# Mutating a minibinder against a Tachysurus UBC core domain-containing protein

The target was a UBC core domain-containing protein from Tachysurus.

Target sequence: MADMQVLINLEAFTDDTELVDFVRGIRLQNEWLCLQKDPPPGMTLKERRDQNTITEWVIELKGPPRTWYEGQKFQLLFTFGSRYPYEPPQVMFTGENIPANPLVYNNGHIRLSSLTEHWTPGLTVRCWCFSIIGILYTGNLKKRKWRWWWWKHGSE

Starting binder: MPDPDPVPDNSPAAVAFYKGFYNDEVAELERQLADYLREQGVSDEDIAEGVAEYRRELDADLIEIYREENGDPDSPLSRFLGIILGLR

In silico complex, binder last:
């Protein structure tokens, strides 16, 4: 039930760790269902794995139109630690096709300073997905004099 | 205890996140471009001009995409682009 927190006596939790774990479980399930019903543009949920306190989601992303990435497919790996949503998820590109972009390392890691600095527990994977789409739109297909720099930095 | 309830993508928290994230990412792109131009021997004056031109081209590209999406006022993409461009 999406509102189980309203029905549960918070004094029943022995410490903050149990409360955080309960919130995490409800939040991950609700977000998964919401993303299935209304995914961000070009995104598809592909895989979900739960092991102990680590949850992983694989989300497929189509390269946005009018960008260097049009016609390509990428995979995003979201990893949720034990304190999600009080701590942000880890996110990286993974799989066979890593986008060449100055903000994406060759191994698929993404510059994450904005995630940690601007994160609040109410933010969602959906919000993060839109920000990633924004990263890819920096690679607009209109010919740019900056193309060779762009290609070089995407390799590290 | 911080409120863990998820927020809509048009909430003040989501808006702040998108703006902060976009601004930080663009600043990193500008820094990387400036470093590259310096490695190529470009003068500081020409670096500043090149970075400014890059930013204008990036903004112009996003504005064009935003205008194409503007025919659907409920489009989540239109809403996101409007936020990062400062048009909402």
């Amino acid at each position: 039930m999406a509102d189980m927190q309203v029905l549960i006596n918070l004094e029943a939790f022995t410490d903050d760790t149990e409360l955080v774990d309960f919130v995490r479980g409800i939040r991950l399930q609700n977000e998964w269902l919401c993303l299935q019903k209304d995914p961000p543009p070009g995104m598809t949920l592909k895989e979900r794995r739960d092991q102990n306190t680590i949850t992983e989601w694989v989300i497929e992303l189509k390269g946005p139109p009018r960008t260097w990435y049009e016609g390509q497919k990428f995979q995003l790996l979201f990893t949720f630690g034990s304190r999600y949503p009080y701590e942000p998820p880890q996110v990286m590109f993974t799989g066979e096709n890593i986008p060449a972009n100055p903000l994406v390392y060759n191994n698929g890691h993404i510059r994450l300073s904005s995630l940690t600095e601007h994160w609040t527990p109410g933010l969602t994977v959906r919000c993060w997905c839109f920000s990633i789409i924004g990263i890819l739109y920096t690679g607009n297909l209109k010919k740019r004099k900056w193309r060779w720099w762009w290609w070089k930095h995407g390799s590290e | 205890m911080p409120d863990p309830d998820p927020v809509p993508d048009n909430s003040p928290a989501a808006v702040a996140f998108y703006k902060g994230f976009y601004n930080d990412e663009v600043a990193e792109l500008e820094r990387q471009l400036a470093d590259y131009l310096r490695e190529q021997g470009v003068s500081d004056e020409d670096i500043a001009e090149g970075v400014a031109e890059y930013r204008r081209e990036l903004d112009a590209d996003l504005i064009e995409i935003y205008r194409e999406e503007n025919g659907d006022p409920d489009s989540p993409l239109s809403r996101f682009l409007g936020i990062i461009l400062g048009l909402r």

All structures and binding changes described here were computed, not measured.

## Round 1

Mutating binder Tyr18 to His and Glu25 to Gln in helix 1, and Asp46 to Ala in helix 2, was predicted to boost binding. His18 gave up tyrosine's packing on target Phe130 but hydrogen-bonded to target Ser131. Gln25 kept its contact with target Leu103, added Ile135 and hydrogen-bonded to Thr138. A neutral amide plausibly suited this largely nonpolar patch better than a charge. Position 46 had no stable contact either way. All three mutations entered the parent sequence.

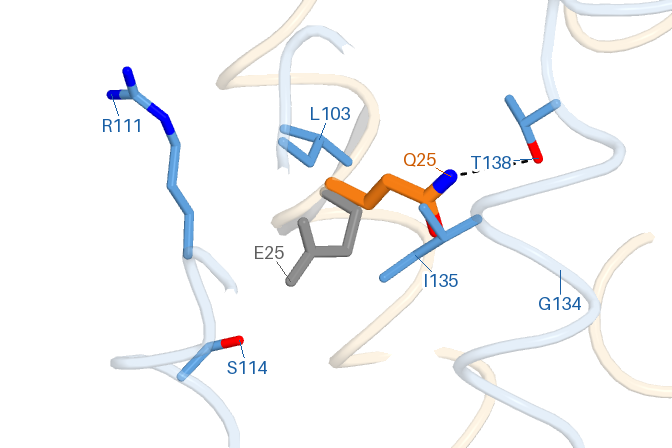
Glu25 to Gln near target Leu103, Ile135 and Thr138, with the old side chain gray, the new one orange and target residues blue. In every panel, a dashed line is a polar contact in that particular model; the text counts only contacts that most of the models share.

## Round 2

With Asp9 to Glu, Phe17 to Leu, Gly20 to Val and Glu57 to Gln, computed binding went down sharply. No reliable pose emerged. In the parent, Phe17 of helix 1 had packed against target Leu115, His118, Leu123 and Trp128. Leucine may have underfilled that site, while valine may have crowded target His118. The parent sequence stayed.

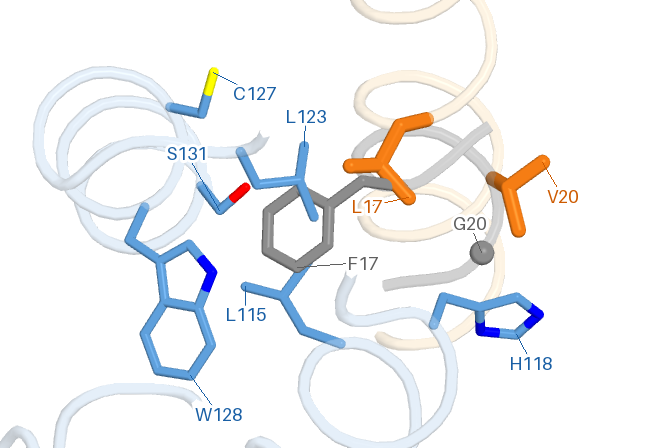
Phe17 to Leu and Gly20 to Val near target Leu115, His118, Leu123 and Trp128.

## Round 3

Pro6 to Asn, Gln32 to Phe and Pro76 to Val were predicted to diminish binding greatly. In helix 1, Phe32 added packing on target Arg111 and Trp149, but its ring could not replace glutamine's hydrogen bond to the backbone of target Pro102. Asn6, in the opening loop, lost contact with target Arg27, while Val76 in helix 3 still met target Phe130. None was kept.

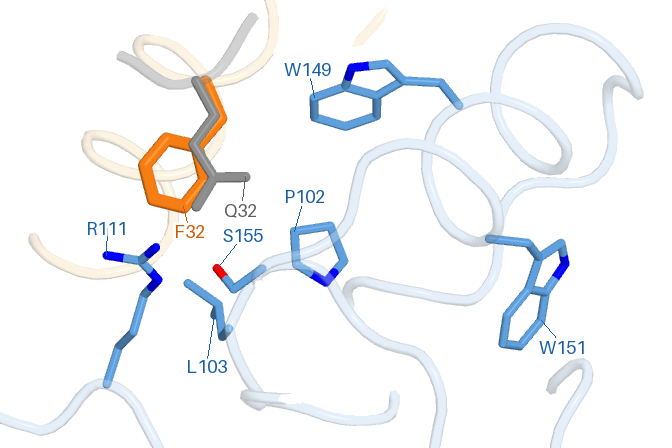
Gln32 to Phe near target Pro102, Arg111 and Trp149.

## Round 4

Computed binding went up with Val7 to Ser, Ala14 to Thr and Leu33 to Lys. Lys33 in helix 1 packed on target Trp146, where leucine had no stable contact; lysine's long, charged side chain can lie favorably along an aromatic ring. Thr14, like alanine, only grazed the target. Ser7 lost its backbone hydrogen bond to target Gly122, and other contacts of the opening loop disappeared, suggesting they were dispensable. This became the parent sequence.

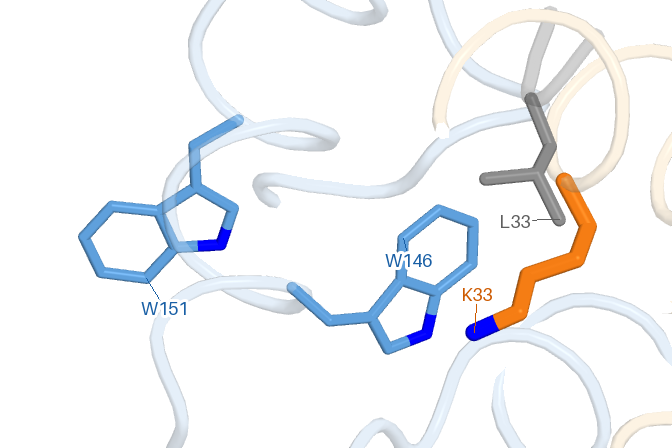
Leu33 to Lys near target Trp146 and Trp151.

## Round 5

Asp9 to Glu, Phe17 to Met and Phe80 to Trp sent computed binding far down. Met17 held target Leu123 and Cys127 but lost Leu115, His118 and Trp128. Trp80 in helix 3 lost target Phe130 and Ser131, retaining only Gly134. Glu9 preserved the salt bridge to target Arg126, so poorer fit at the two phenylalanine sites seemed the likelier cause. The variant was dropped.

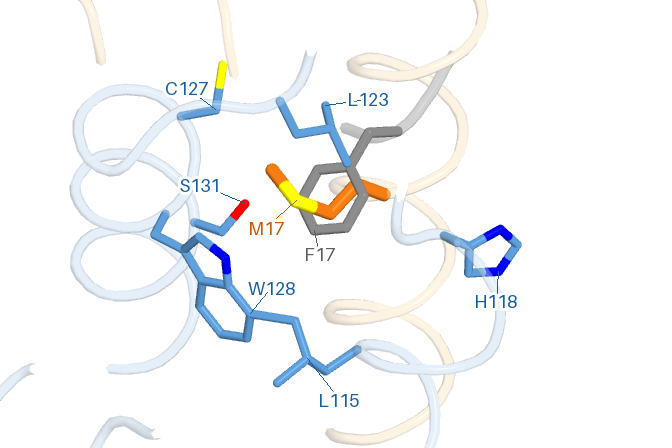
Phe17 to Met near target Leu115, His118, Leu123, Cys127 and Trp128.

## Round 6

For Asp9 to Tyr, Asp35 to Val and Tyr36 to Asp, computed binding went down steeply. Tyr9, in the opening loop, exchanged the salt bridge to target Arg126 for packing and hydrogen bonds to target Arg126 and Asp38. In helix 1, Asp35 had met target Trp149, and Tyr36 both Trp146 and Trp149. Neither replacement held these contacts, and losing that aromatic packing probably hurt. The parent sequence was retained.

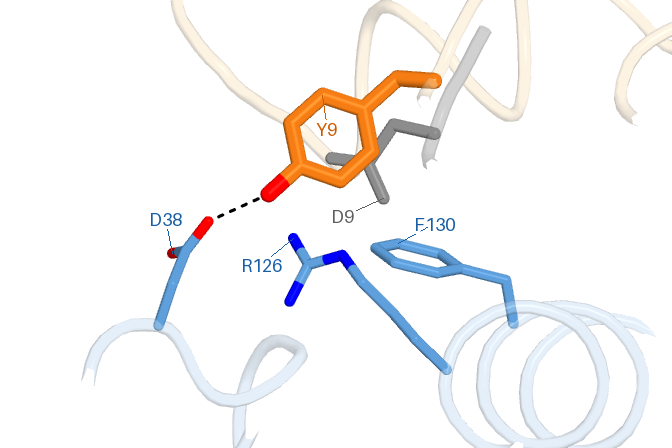
Asp9 to Tyr near target Asp38 and Arg126.

## Round 7

Together, Glu39 to Asp, Tyr54 to Leu and Ile65 to Glu were predicted to diminish binding severely. The shorter Asp39 lost a hydrogen bond to target Trp149. In helix 2, Leu54 kept target Trp146 and added Trp148, while Glu65 gained a salt bridge to target Arg66 and a hydrogen bond to Tyr137. However, the pose shifted and helix 1 lost contacts with target Ser114 and His118, perhaps outweighing those gains. Nothing was carried forward.

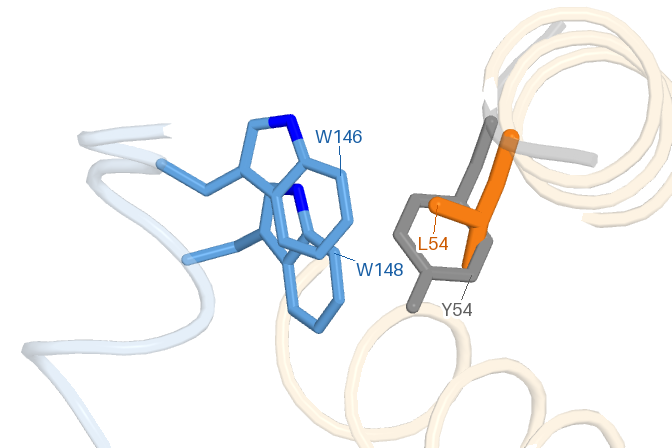
Tyr54 to Leu near target Trp146 and Trp148, with the old binder laid onto the new pose.

## Round 8

Computed binding went down a long way with Asp9 to Glu, Tyr36 to Asn and Asp61 to Asn. Glu9 again paired with target Arg126, and Asn61 in helix 2 newly touched target Leu141. Asn36 lost tyrosine's packing on target Trp146 and Trp149, echoing round 6 and suggesting that this position needed a large ring. The parent sequence stood.

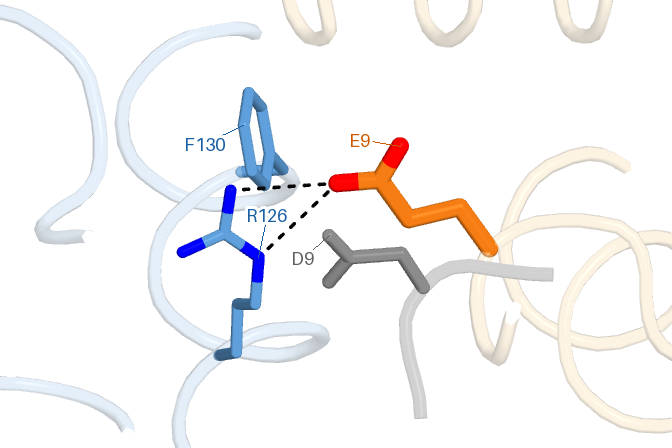
Asp9 to Glu near target Arg126 and Phe130.

## Round 9

Phe21 to Lys, Tyr22 to Arg and Gln25 to Ala, all in helix 1, were predicted to diminish binding heavily. Phe21 had lain among target Leu112, Ser114, Leu115, Ser131 and Ile135, a poor place for a charge. The binder adopted a different pose, with Lys21 on target Tyr137 and Arg22 on target Gly134. Ala25 could not supply the hydrogen bond to target Thr138. All three were discarded.

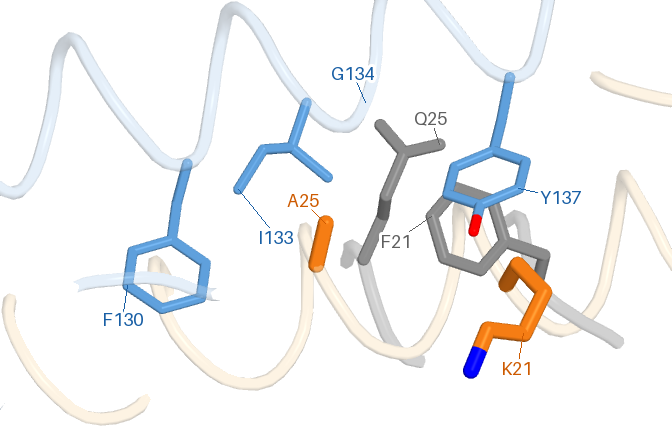
Gln25 to Ala and Phe21 to Lys near target Phe130, Gly134 and Tyr137, with the old binder laid onto the new pose.

## Round 10

Phe17 to Asn, Glu28 to Arg, Ile65 to Val and Pro76 to Leu drove computed binding sharply down. No trustworthy pose was found. Small, polar asparagine was probably a poor match for the site Phe17 had filled. Glu28 in helix 1 had formed a salt bridge with target Arg111, which an arginine would be expected to repel. The parent sequence was unchanged.

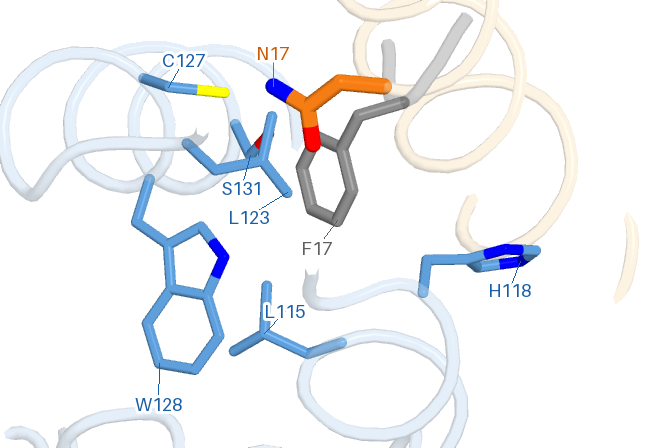
Phe17 to Asn near target Leu115, Leu123 and Trp128, with the variant laid onto the earlier design's pose.

## Round 11

After Asp9 to Tyr, Glu39 to Val and Ile65 to Ala, computed binding went down greatly. Tyr9 hydrogen-bonded to target Arg126 but offered no complementary charge. Val39 lost the hydrogen bond to target Trp149, and Ala65 still touched target Tyr137, though with a much smaller side chain. New packing elsewhere apparently failed to compensate, and the variant was set aside.

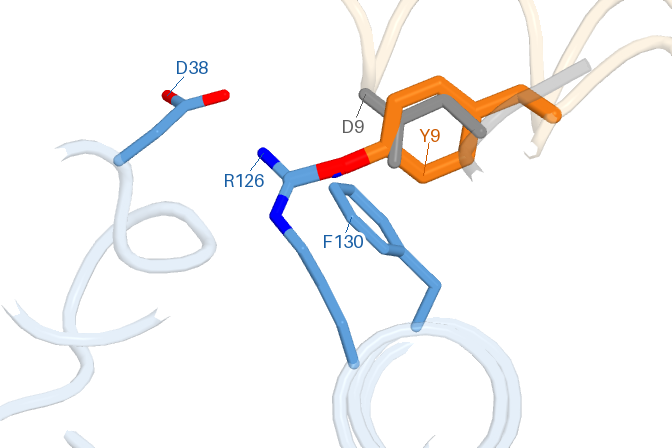
Asp9 to Tyr near target Asp38, Arg126 and Phe130.

## Round 12

Asn10 to Asp, Gly20 to Ala, Glu57 to Asp and Arg79 to Ile were predicted to boost binding. Only Ala20 gained a contact, packing on target His118. Its methyl group may have filled a small gap and steadied helix 1. The other three positions had no lasting target contact before or after, so their contribution was unclear. All four joined the parent sequence.

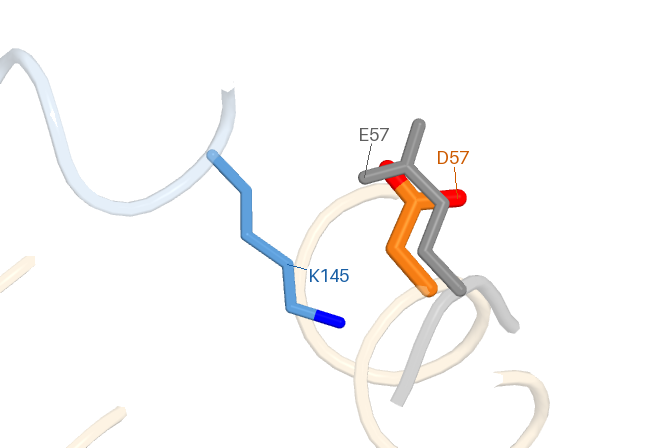
Glu57 to Asp near target Lys145.

## Round 13

With Ala13 to Arg, Tyr22 to Val, Tyr54 to Met and Asp57 to Glu, computed binding went down substantially. Arg13 packed on target Gly122 and Leu123, Met54 added target Trp146, and Glu57 reached target Lys145. Val22 lost a marginal contact with target Thr138. The mutated sites explained little, but binder Gln25 and Glu28 both left target Leu112, hinting at a less well seated helix 1. None was adopted.

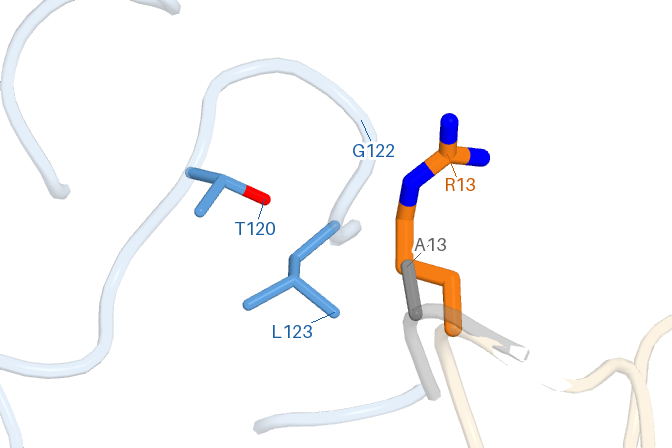
Ala13 to Arg near target Gly122 and Leu123.

## Round 14

Asp24 to Ser, Gln25 to His, Leu62 to Phe and Glu68 to Gln were predicted to diminish binding strongly. Ser24 in helix 1 kept a hydrogen bond to target Ser114 but lost the one to His118. His25 lost both the bond to target Thr138 and the packing on Leu112. In helix 2, Phe62 added target Tyr137, while Gln68 reduced the salt bridge with target Arg66 to a hydrogen bond. The polar losses probably dominated, and the parent sequence remained.

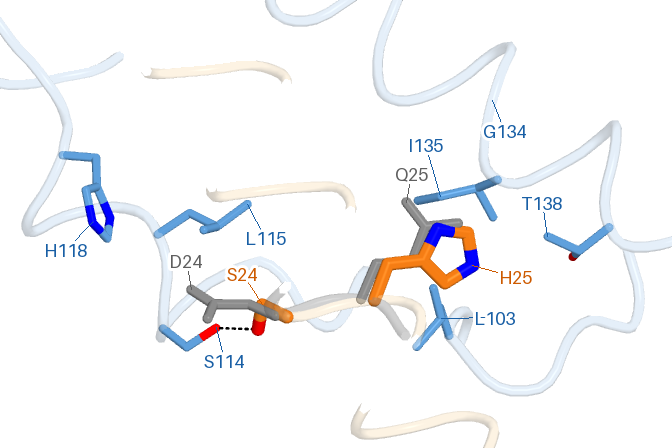
Gln25 to His and Asp24 to Ser near target Ser114, His118 and Thr138.

## Round 15

Computed binding went down with Asp9 to Leu, Leu62 to Ile and Glu68 to Pro. Leu9 packed on target Phe130, and Ile62 moved from target Thr138 to Tyr137. The salt bridges to target Arg126 and Arg66 both vanished, a plausible cause, and proline may also have strained helix 2. These mutations were left behind.

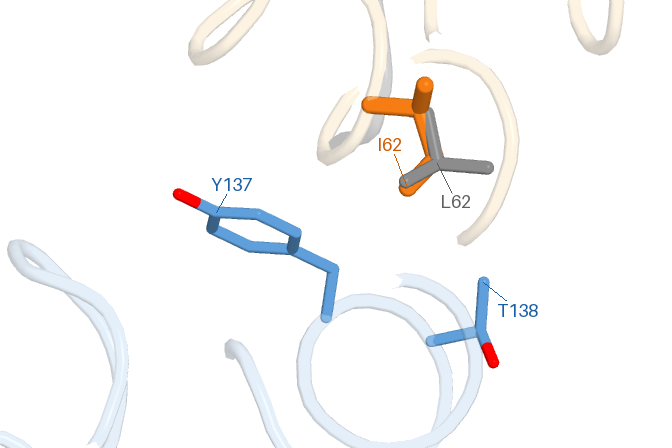
Leu62 to Ile near target Tyr137 and Thr138.

## Round 16

The combination of Thr14 to Val, Pro76 to Phe and Leu77 to Trp was predicted to diminish binding considerably. Val14 packed on target Cys127. In helix 3, Phe76 added target Pro41, and Trp77 left Pro41 for target Ile133 and Tyr137. Binder Phe80 lost target Ser131, so the bulky rings may have displaced the helix, though the contacts did not settle this. The parent sequence was kept.

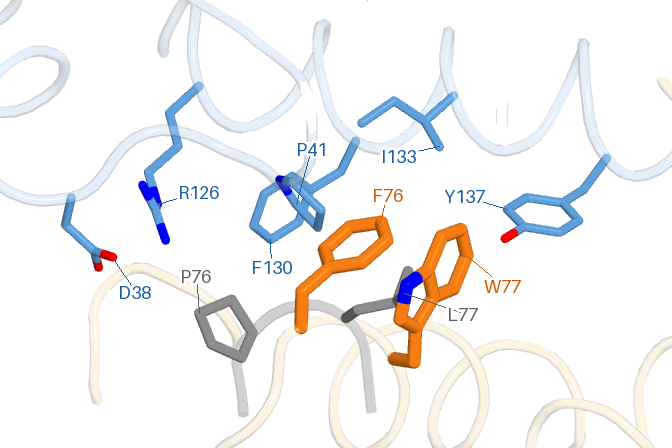
Leu77 to Trp and Pro76 to Phe near target Pro41, Phe130, Ile133 and Tyr137.

## Round 17

Phe21 to Tyr, Leu29 to Phe, Leu58 to Asn and Ile65 to Asn took computed binding far down. In helix 1, Tyr21 lost target Ser114 and Phe29 lost target Trp146. In helix 2, Asn58 traded packing on target Thr138 for a hydrogen bond to the target's Gly139 backbone, and Asn65 added one to target Arg66. These bonds may not have repaid the loss of nonpolar packing. The variant was not kept.

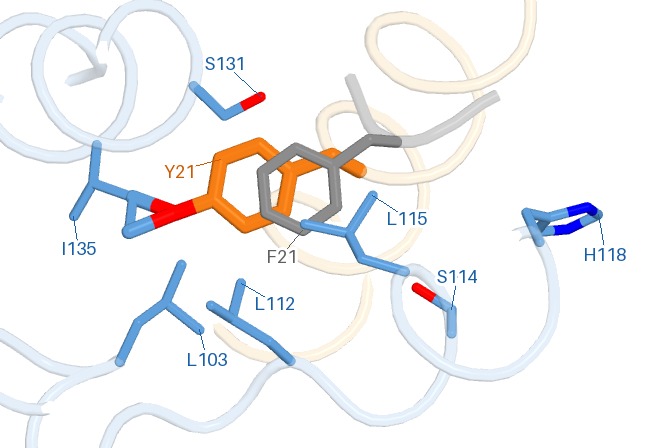
Phe21 to Tyr near target Leu112, Ser114, Leu115 and Ile135.

## The best design

The round 12 design, carrying the mutations from rounds 1, 4 and 12, was best overall. Its computed binding was far above that of the starting binder, and its interface was predicted with confidence.

Final binder: MPDPDPSPDDSPATVAFHKAFYNDQVAELERQKADYLREQGVSDEAIAEGVAEYRRDLDADLIEIYREENGDPDSPLSIFLGIILGLR

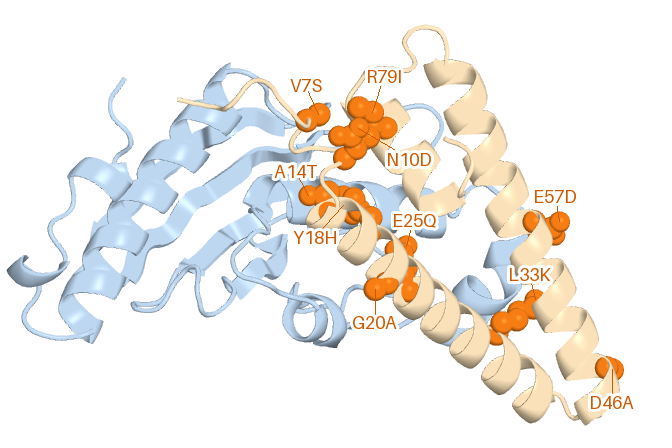
The final complex, with the target pale blue, the binder pale orange and side chains that differ from the start as orange spheres.

## What the predictions favored

No mutation was tested alone, so these preferences are inferred. Binder helix 1 carried most of the interface. The predictions favored phenylalanine at 17 and 21, against the target surface around Leu115, Trp128 and Ile135, with a small alanine at 20. Around this core they favored hydrogen bonds from binder His18 to target Ser131, Asp24 to target Ser114 and His118, Gln25 to target Thr138, and Gln32 to the target's Pro102 backbone.

Binder Leu29, Lys33, Tyr36 and Tyr54 suited the target's tryptophan-rich helix. Nonpolar binder residues at 58, 62 and 65 covered target Tyr137 and Thr138, while binder Phe80 covered target Phe130. Acidic binder residues at 9, 28 and 68 matched target Arg126, Arg111 and Arg66.

The predictions argued against replacing Phe17 or Phe21, shrinking Tyr36, removing those acidic charges or enlarging the binder's helix 3 contacts. Extra contacts rarely helped when the established packing and hydrogen bonds of helix 1 were lost.